Q: The target is the GAF domain of the Deinococcus radiodurans bacteriophytochrome: NLRALAEVATQTVRELTGFDRVMLYKFAPDATGEVIAEARREGLHAFLGHRFPASDIPAQARALYTRHLLRLTADTRAAAVPLDPVLNPQTNAPTPLGGAVLRATSPMHMQYLRNMGVGSSLSVSVVVGGQLWGLIACHHQTPYVLPPDLRTTLEYLGRLLSLQV

The starting minibinder is: MKMLIKQVEESESYVFEMLDKDSGKEYFALLRKNGDLYVFSTDGILKIKNDDTKKSEDTLKKGKSLIKAIDEIIKKGKLNKEEEYEIA

Here is the predicted structure of the unmutated complex.
Amino acid sequence: NLRALAEVATQTVRELTGFDRVMLYKFAPDATGEVIAEARREGLHAFLGHRFPASDIPAQARALYTRHLLRLTADTRAAAVPLDPVLNPQTNAPTPLGGAVLRATSPMHMQYLRNMGVGSSLSVSVVVGGQLWGLIACHHQTPYVLPPDLRTTLEYLGRLLSLQV
Amino acid sequence: MKMLIKQVEESESYVFEMLDKDSGKEYFALLRKNGDLYVFSTDGILKIKNDDTKKSEDTLKKGKSLIKAIDEIIKKGKLNKEEEYEIA
Repeated sequence: NLRALAEVATQTVRELTGFDRVMLYKFAPDATGEVIAEARREGLHAFLGHRFPASDIPAQARALYTRHLLRLTADTRAAAVPLDPVLNPQTNAPTPLGGAVLRATSPMHMQYLRNMGVGSSLSVSVVVGGQLWGLIACHHQTPYVLPPDLRTTLEYLGRLLSLQV
Repeated sequence: MKMLIKQVEESESYVFEMLDKDSGKEYFALLRKNGDLYVFSTDGILKIKNDDTKKSEDTLKKGKSLIKAIDEIIKKGKLNKEEEYEIA
């Protein structure tokens, strides 16, 4: 059943990755969230069973997470790195840059994570019928670099969870 | 059981997509360099440790059969090449 799968999944992700905290975060119809499974390092305060307001993950972010299934903030204390303009040699005007992937995460979100003592954050979307059902959410006290094998594993695990819902 | 297996990733571990041809059931597998095998499906997550003696004999036989197939794929060194294997 879903609860048993969620419990073993959070435990296994923590075992494989070493994240301090791994949660399965389920969205309610009003977009509030509940932590329905959690594996965490001994000594951390439990979030299991806690509910969180819809404003913690706004509608714009939820829409993005439905399309882009994994996001990683490798270091919440890293400064944003501005991109230099790239000039079009024919017009001497800036060339449009594609991809927010080169931009740092929002400064307000970074401060929220730092206030919680979170040095790195990862989440993987669980999408059911085109709708964001929940997240596998991971926190670590220090910066974290996610290797490609574990990135792929987490993406597949998100899909397996979606099939069980 | 006849499985279509392909390697999809390698860094610290080896990652495989797998499909049971008879049932259509999807699995994925993670083989760690220390020999621990993880098999994921909608039924759950099966972990077989490298020197595991605590699972049923049927489970250990299937795990060893799968590792043998995976080792052949790894030796070929070709990502995203799907091949058929008989798993015990």

A: Every structure and every effect on binding discussed here is computed, not measured.

Q: What is the call on binder edits F28L and K78L together: keep, cut, or indifferent?

A: Cut; predicted binding probably worsens. Binder F28, on strand 3, lies against target T153, Y156, L157 and L160, whereas leucine reaches only Y156. Binder loop position 78 makes no lasting contact either way. Reduced packing may matter in this setting, but the edits' effects aren't separated.

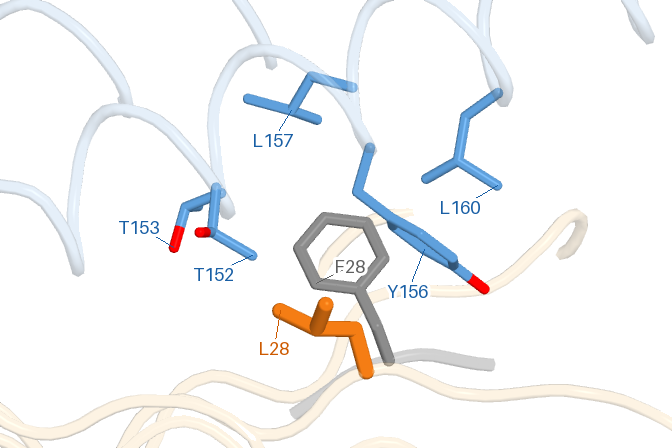
F28L, with the old side chain gray, the new one orange, and target T153, Y156, L157 and L160 blue. These views use one predicted model apiece and draw its polar contacts as dashes; a bond that most other predictions lack is treated as absent in the text.

Q: Does binding survive L30A intact?

A: No, it is predicted to weaken. Binder L30, also on strand 3, rests against target L16, and alanine has no stable partner. A methyl group is probably too short to reach the target from here. The starting design stays.

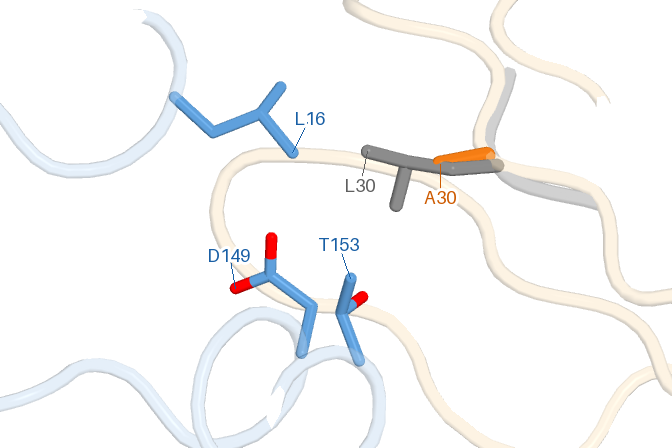
L30A beside target L16, D149 and T153.

Q: Does S11F reduce the binder's affinity?

A: No, computed affinity stays about level, and the edit is dropped. Binder loop residue S11 touches target P148 and hydrogen-bonds to D149. Phenylalanine instead lies against target P147, P148 and D149, so added packing may offset the lost bonds.

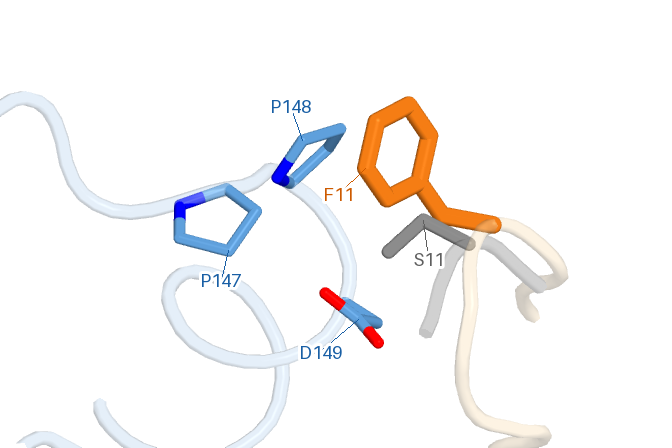
S11F beside target P147, P148 and D149.

Q: Is the variant with F28L and L30N worth pursuing?

A: Probably not; it is predicted to bind worse, with some doubt. Binder L28 keeps target T153 and Y156 but loses L157 and L160. Binder N30 exchanges packing against target L16 for a hydrogen bond to T153. That bond may not repay the combined loss of nonpolar contact, and the pair is set aside.

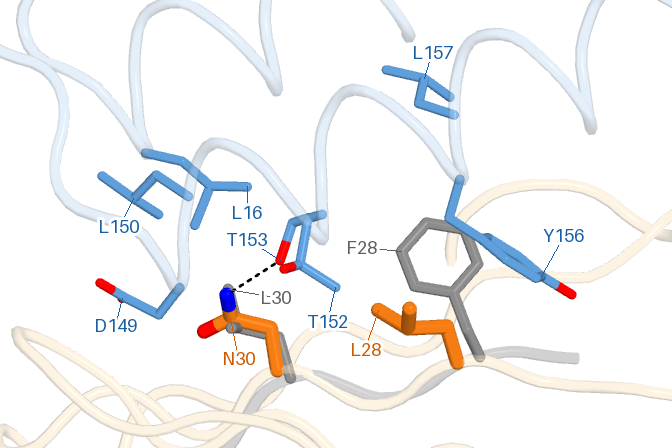
F28L and L30N near target L16, T153, Y156 and L157.

Q: Is this binder improved by E12T with S13G?

A: It appears so in the prediction, and this becomes the best design so far. In the binder's loop, E12 only grazed the target, while threonine sits against target P147 and P148 and hydrogen-bonds to the backbone and side chain of D149. Binder positions 11 and 13 give up their bonds to that aspartate. Glycine may let the loop settle differently, and removing glutamate may ease charge repulsion, but neither edit can be credited alone.

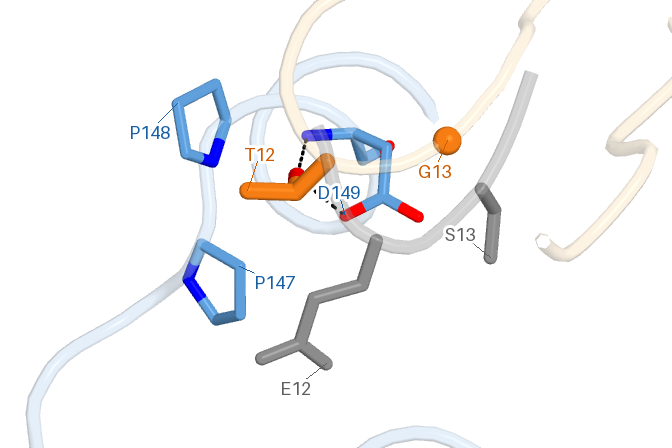
E12T and S13G beside target P147, P148 and D149.

Q: If T42L were adopted, would it be worth keeping?

A: Not especially; modelled binding barely changes. Binder loop residue T42 only skims the target, and leucine settles against target L160, L163 and Q164. The extra contact brings no evident benefit, so threonine stays.

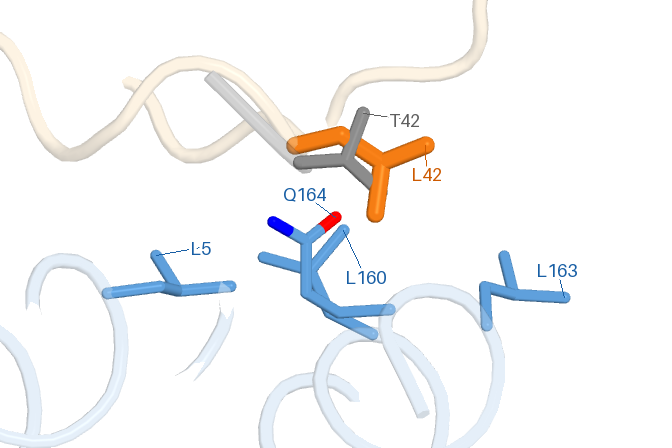
T42L near target L5, L160, L163 and Q164.

Q: Give me a call on F40E with K47Y: keep, cut, or indifferent?

A: Cut; predicted binding is far worse. Binder F40, on strand 4, packed against target T12 and T153. Binder K47, on strand 5, hydrogen-bonded to target T12 and formed a salt bridge with E15. The variant cannot be placed reliably, so its contacts are unknown. Burying a carboxylate and removing the salt bridge are both plausible causes.

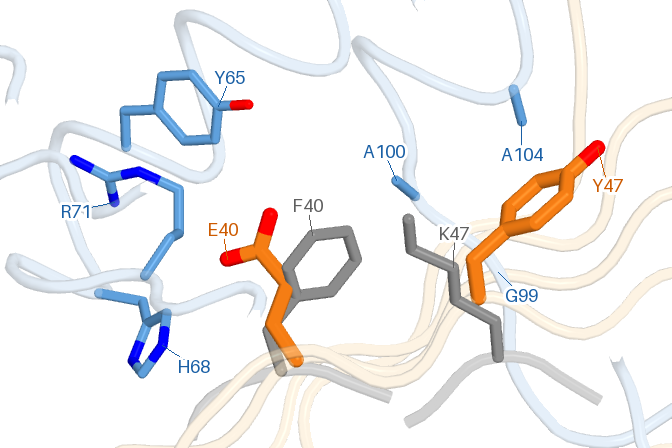
F40E and K47Y, with the old binder laid onto the new pose, near target Y65, H68, R71 and A100.

Q: Does binding survive T42F intact?

A: Yes, it is predicted to be intact but no better, so the edit is left out. The ring reaches target L160 and L163, which threonine hardly met. As with leucine, more hydrophobic bulk on this binder loop seems to add little.

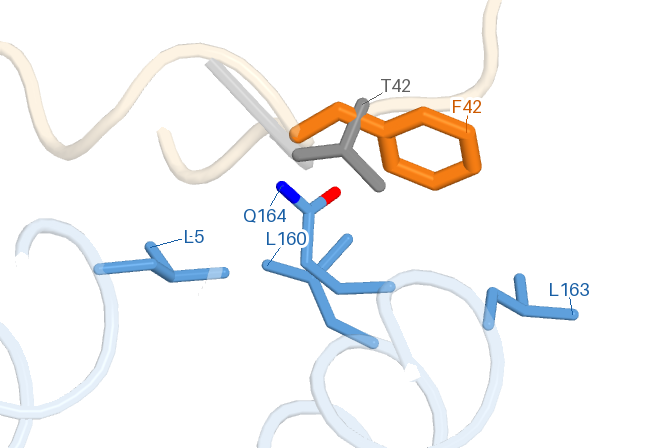
T42F near target L5, L160, L163 and Q164.

Q: Does L30N alone reduce affinity?

A: No, it raises predicted affinity and joins the best design so far. Binder L30 leaned on target L16 and D149, whereas asparagine hydrogen-bonds to D149 and T153. Binder S11 also regains its bonds to target D149. A short amide seems to suit this polar pair. When N30 came with F28L and the original loop, it bonded only to target T153.

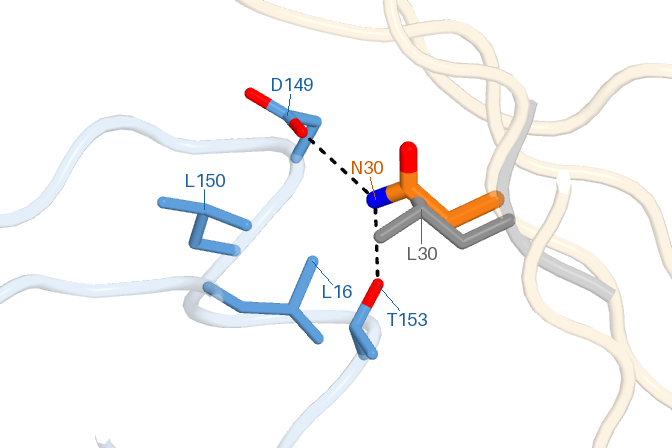
L30N beside target L16, D149, L150 and T153.

Q: Is the F40M variant worth pursuing?

A: Not for binding, which is computed to be about the same. Binder F40 touches target T153, and methionine adds Y156 and L157, while binder E17 loses its hold on target Y156. A flexible hydrophobic side chain apparently substitutes for the ring, but F40 stays.

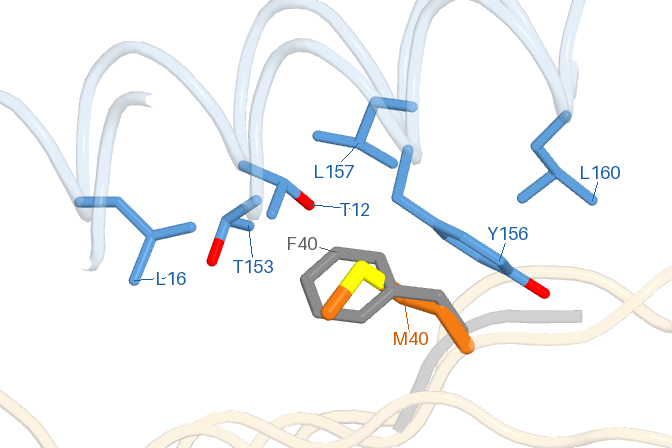
F40M among target T153, Y156, L157 and L160.

Q: Is the binder improved by F28L with N30M?

A: It appears not; predicted binding falls sharply, and the pair is discarded. Binder F28 had covered target Y156 and L160, and binder N30 had bonded to target D149 and T153. No trustworthy placement emerges for the variant. Methionine cannot replace the amide's hydrogen bonds, a possible cause that this variant alone cannot establish.

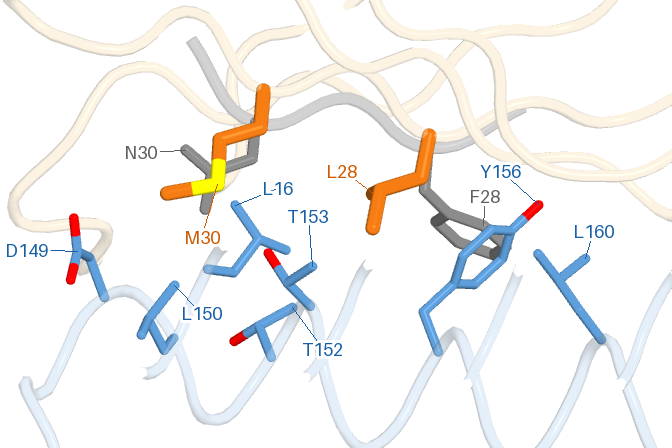
F28L and N30M near target D149, T153, Y156 and L160.

Q: If G13N were adopted, would it be worth keeping?

A: No, expected binding declines steeply. Either residue bonds to target D149 through its backbone, but binder S11 loses its contact with target P148 and its bond to the D149 backbone. The revised loop may need glycine's small size or backbone freedom, though the contacts hardly explain so large a drop.

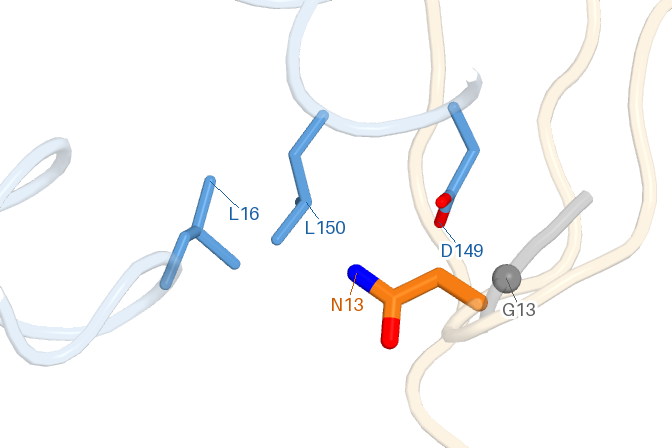
G13N beside target L16, D149 and L150.

Q: Keep, cut, or indifferent on E9G with V15N?

A: Indifferent; predicted binding is flat, and neither is carried forward. Glycine removes the packing of binder E9, on strand 1, against target P148 and D149. On strand 2, binder N15 loses valine's contact with target Y156 but hydrogen-bonds to T153 and the D149 backbone. Binder N30 loses its own bond to target T153, so gains and losses may cancel.

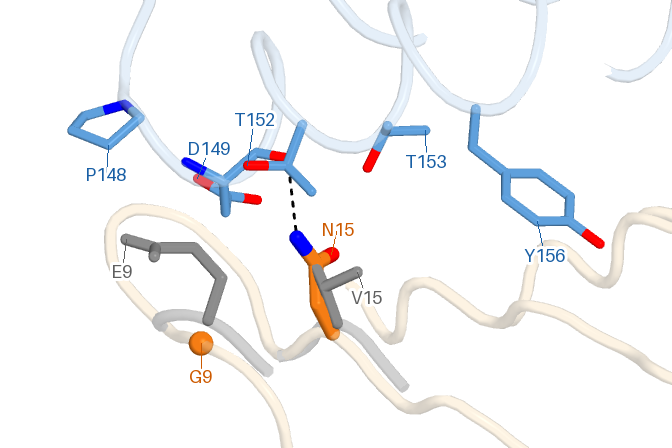
E9G and V15N near target P148, D149, T153 and Y156.

Q: Does binding survive F28L by itself?

A: Yes, and it is predicted to improve slightly, making this the best design so far. Binder position 28 keeps target Y156 and trades L160 for T153, while binder F40 gains target T12 and Y156. Leucine may fit better with the revised loop and N30 in place. This also points to N30M as the likely trouble in its pairing with F28L.

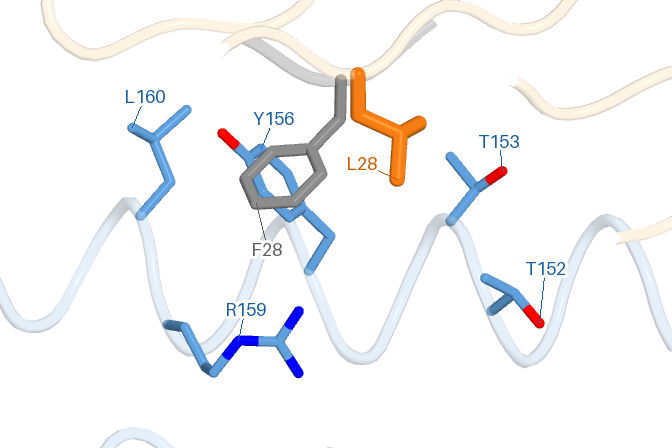
F28L beside target T153, Y156 and L160.

Q: Do N30Q and S41F together reduce affinity?

A: Yes, they reduce predicted affinity, so both are dropped. Binder Q30 still hydrogen-bonds to target D149 and T153, and binder loop position 41 only brushes target L160 with either residue. The longer amide might fit with strain, but the contacts don't explain the loss or show which edit causes it.

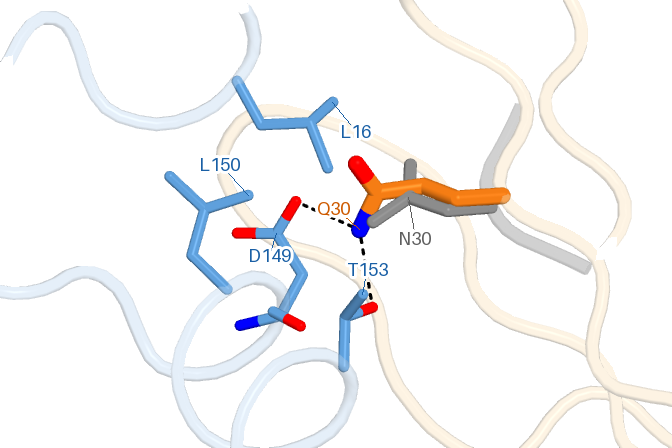
N30Q beside target L16, D149, L150 and T153.

Q: Is the binder's T12K variant worth pursuing?

A: Not for binding; the prediction is essentially unchanged, and threonine stays. Lysine still touches target P147 and bonds to D149 through its own backbone, losing only the side-chain hydrogen bond. That suggests the threonine hydroxyl is dispensable.

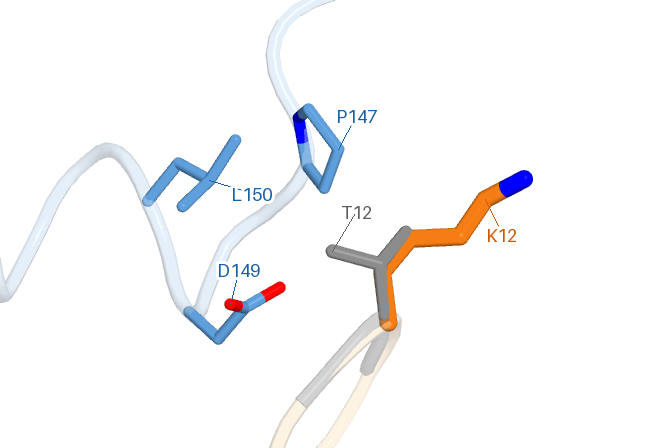
Binder T12K beside target P147, D149 and L150.

Q: Is the binder improved by N30R?

A: It appears not; modelled binding is far worse, so N30 remains. Arginine keeps a bond to target T153, forms a salt bridge with D149 and lies against L16 and L150. However, binder S11 loses target P148 and the D149 backbone, and binder V15 also parts from that aspartate. The long side chain probably gains its contacts by displacing its neighbors.

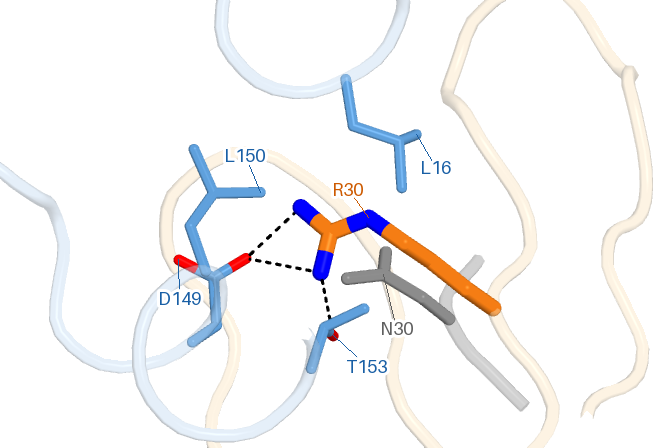
N30R among target L16, D149, L150 and T153.

Q: If S11V were adopted, would it be worth keeping?

A: No, predicted binding declines greatly. Serine touched target P148 and hydrogen-bonded to D149, while valine scarcely reaches either. Binder N30 also loses its bond to target D149. The hydroxyl seems to support this loop's network, and valine offers none of the replacement packing that phenylalanine made in the original loop.

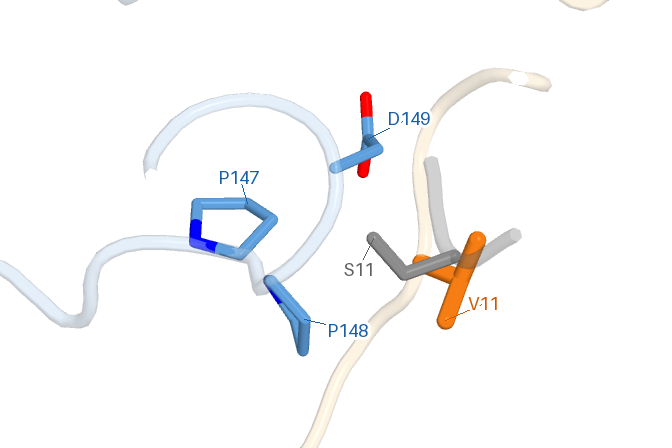
S11V beside target P147, P148 and D149.

Q: Which design is best overall?

A: The one carrying E12T, S13G, F28L and L30N, which has a confidently modelled interface and is predicted to bind far better than the start: MKMLIKQVEESTGYVFEMLDKDSGKEYLANLRKNGDLYVFSTDGILKIKNDDTKKSEDTLKKGKSLIKAIDEIIKKGKLNKEEEYEIA

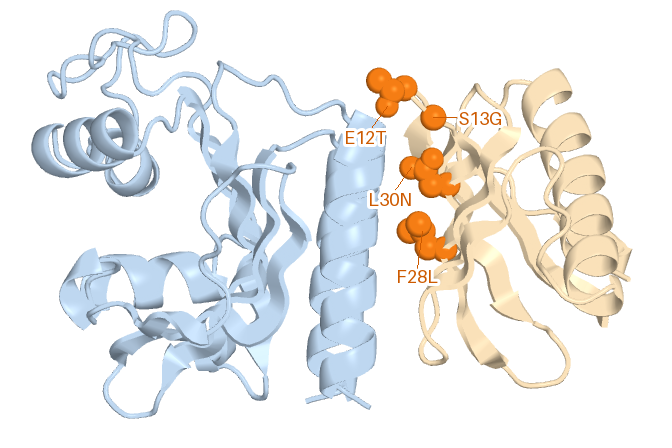
The final complex, with the target pale blue, the binder pale orange and the side chains that differ from the start as orange spheres.

Q: What does this target want from a binder?

A: The predictions favor a compact polar network around target D149. That means serine at binder position 11, a backbone hydrogen bond from 12, where threonine or lysine serves, glycine at 13, and asparagine at 30 bridging target D149 and T153.

Alongside it, they favor hydrophobic side chains against target T153 and Y156: leucine, narrowly over phenylalanine, at binder 28, and phenylalanine or methionine at 40. Binder Y38 and I45 cover the target helix around T12, and binder K47 pairs with target E15, though no variant isolates their contributions.

Extra bulk at binder 42 brings no predicted gain. The predictions argue against valine at 11, asparagine at 13, alanine or arginine at 30, and the combination of an acid at 40 with loss of the lysine at 47.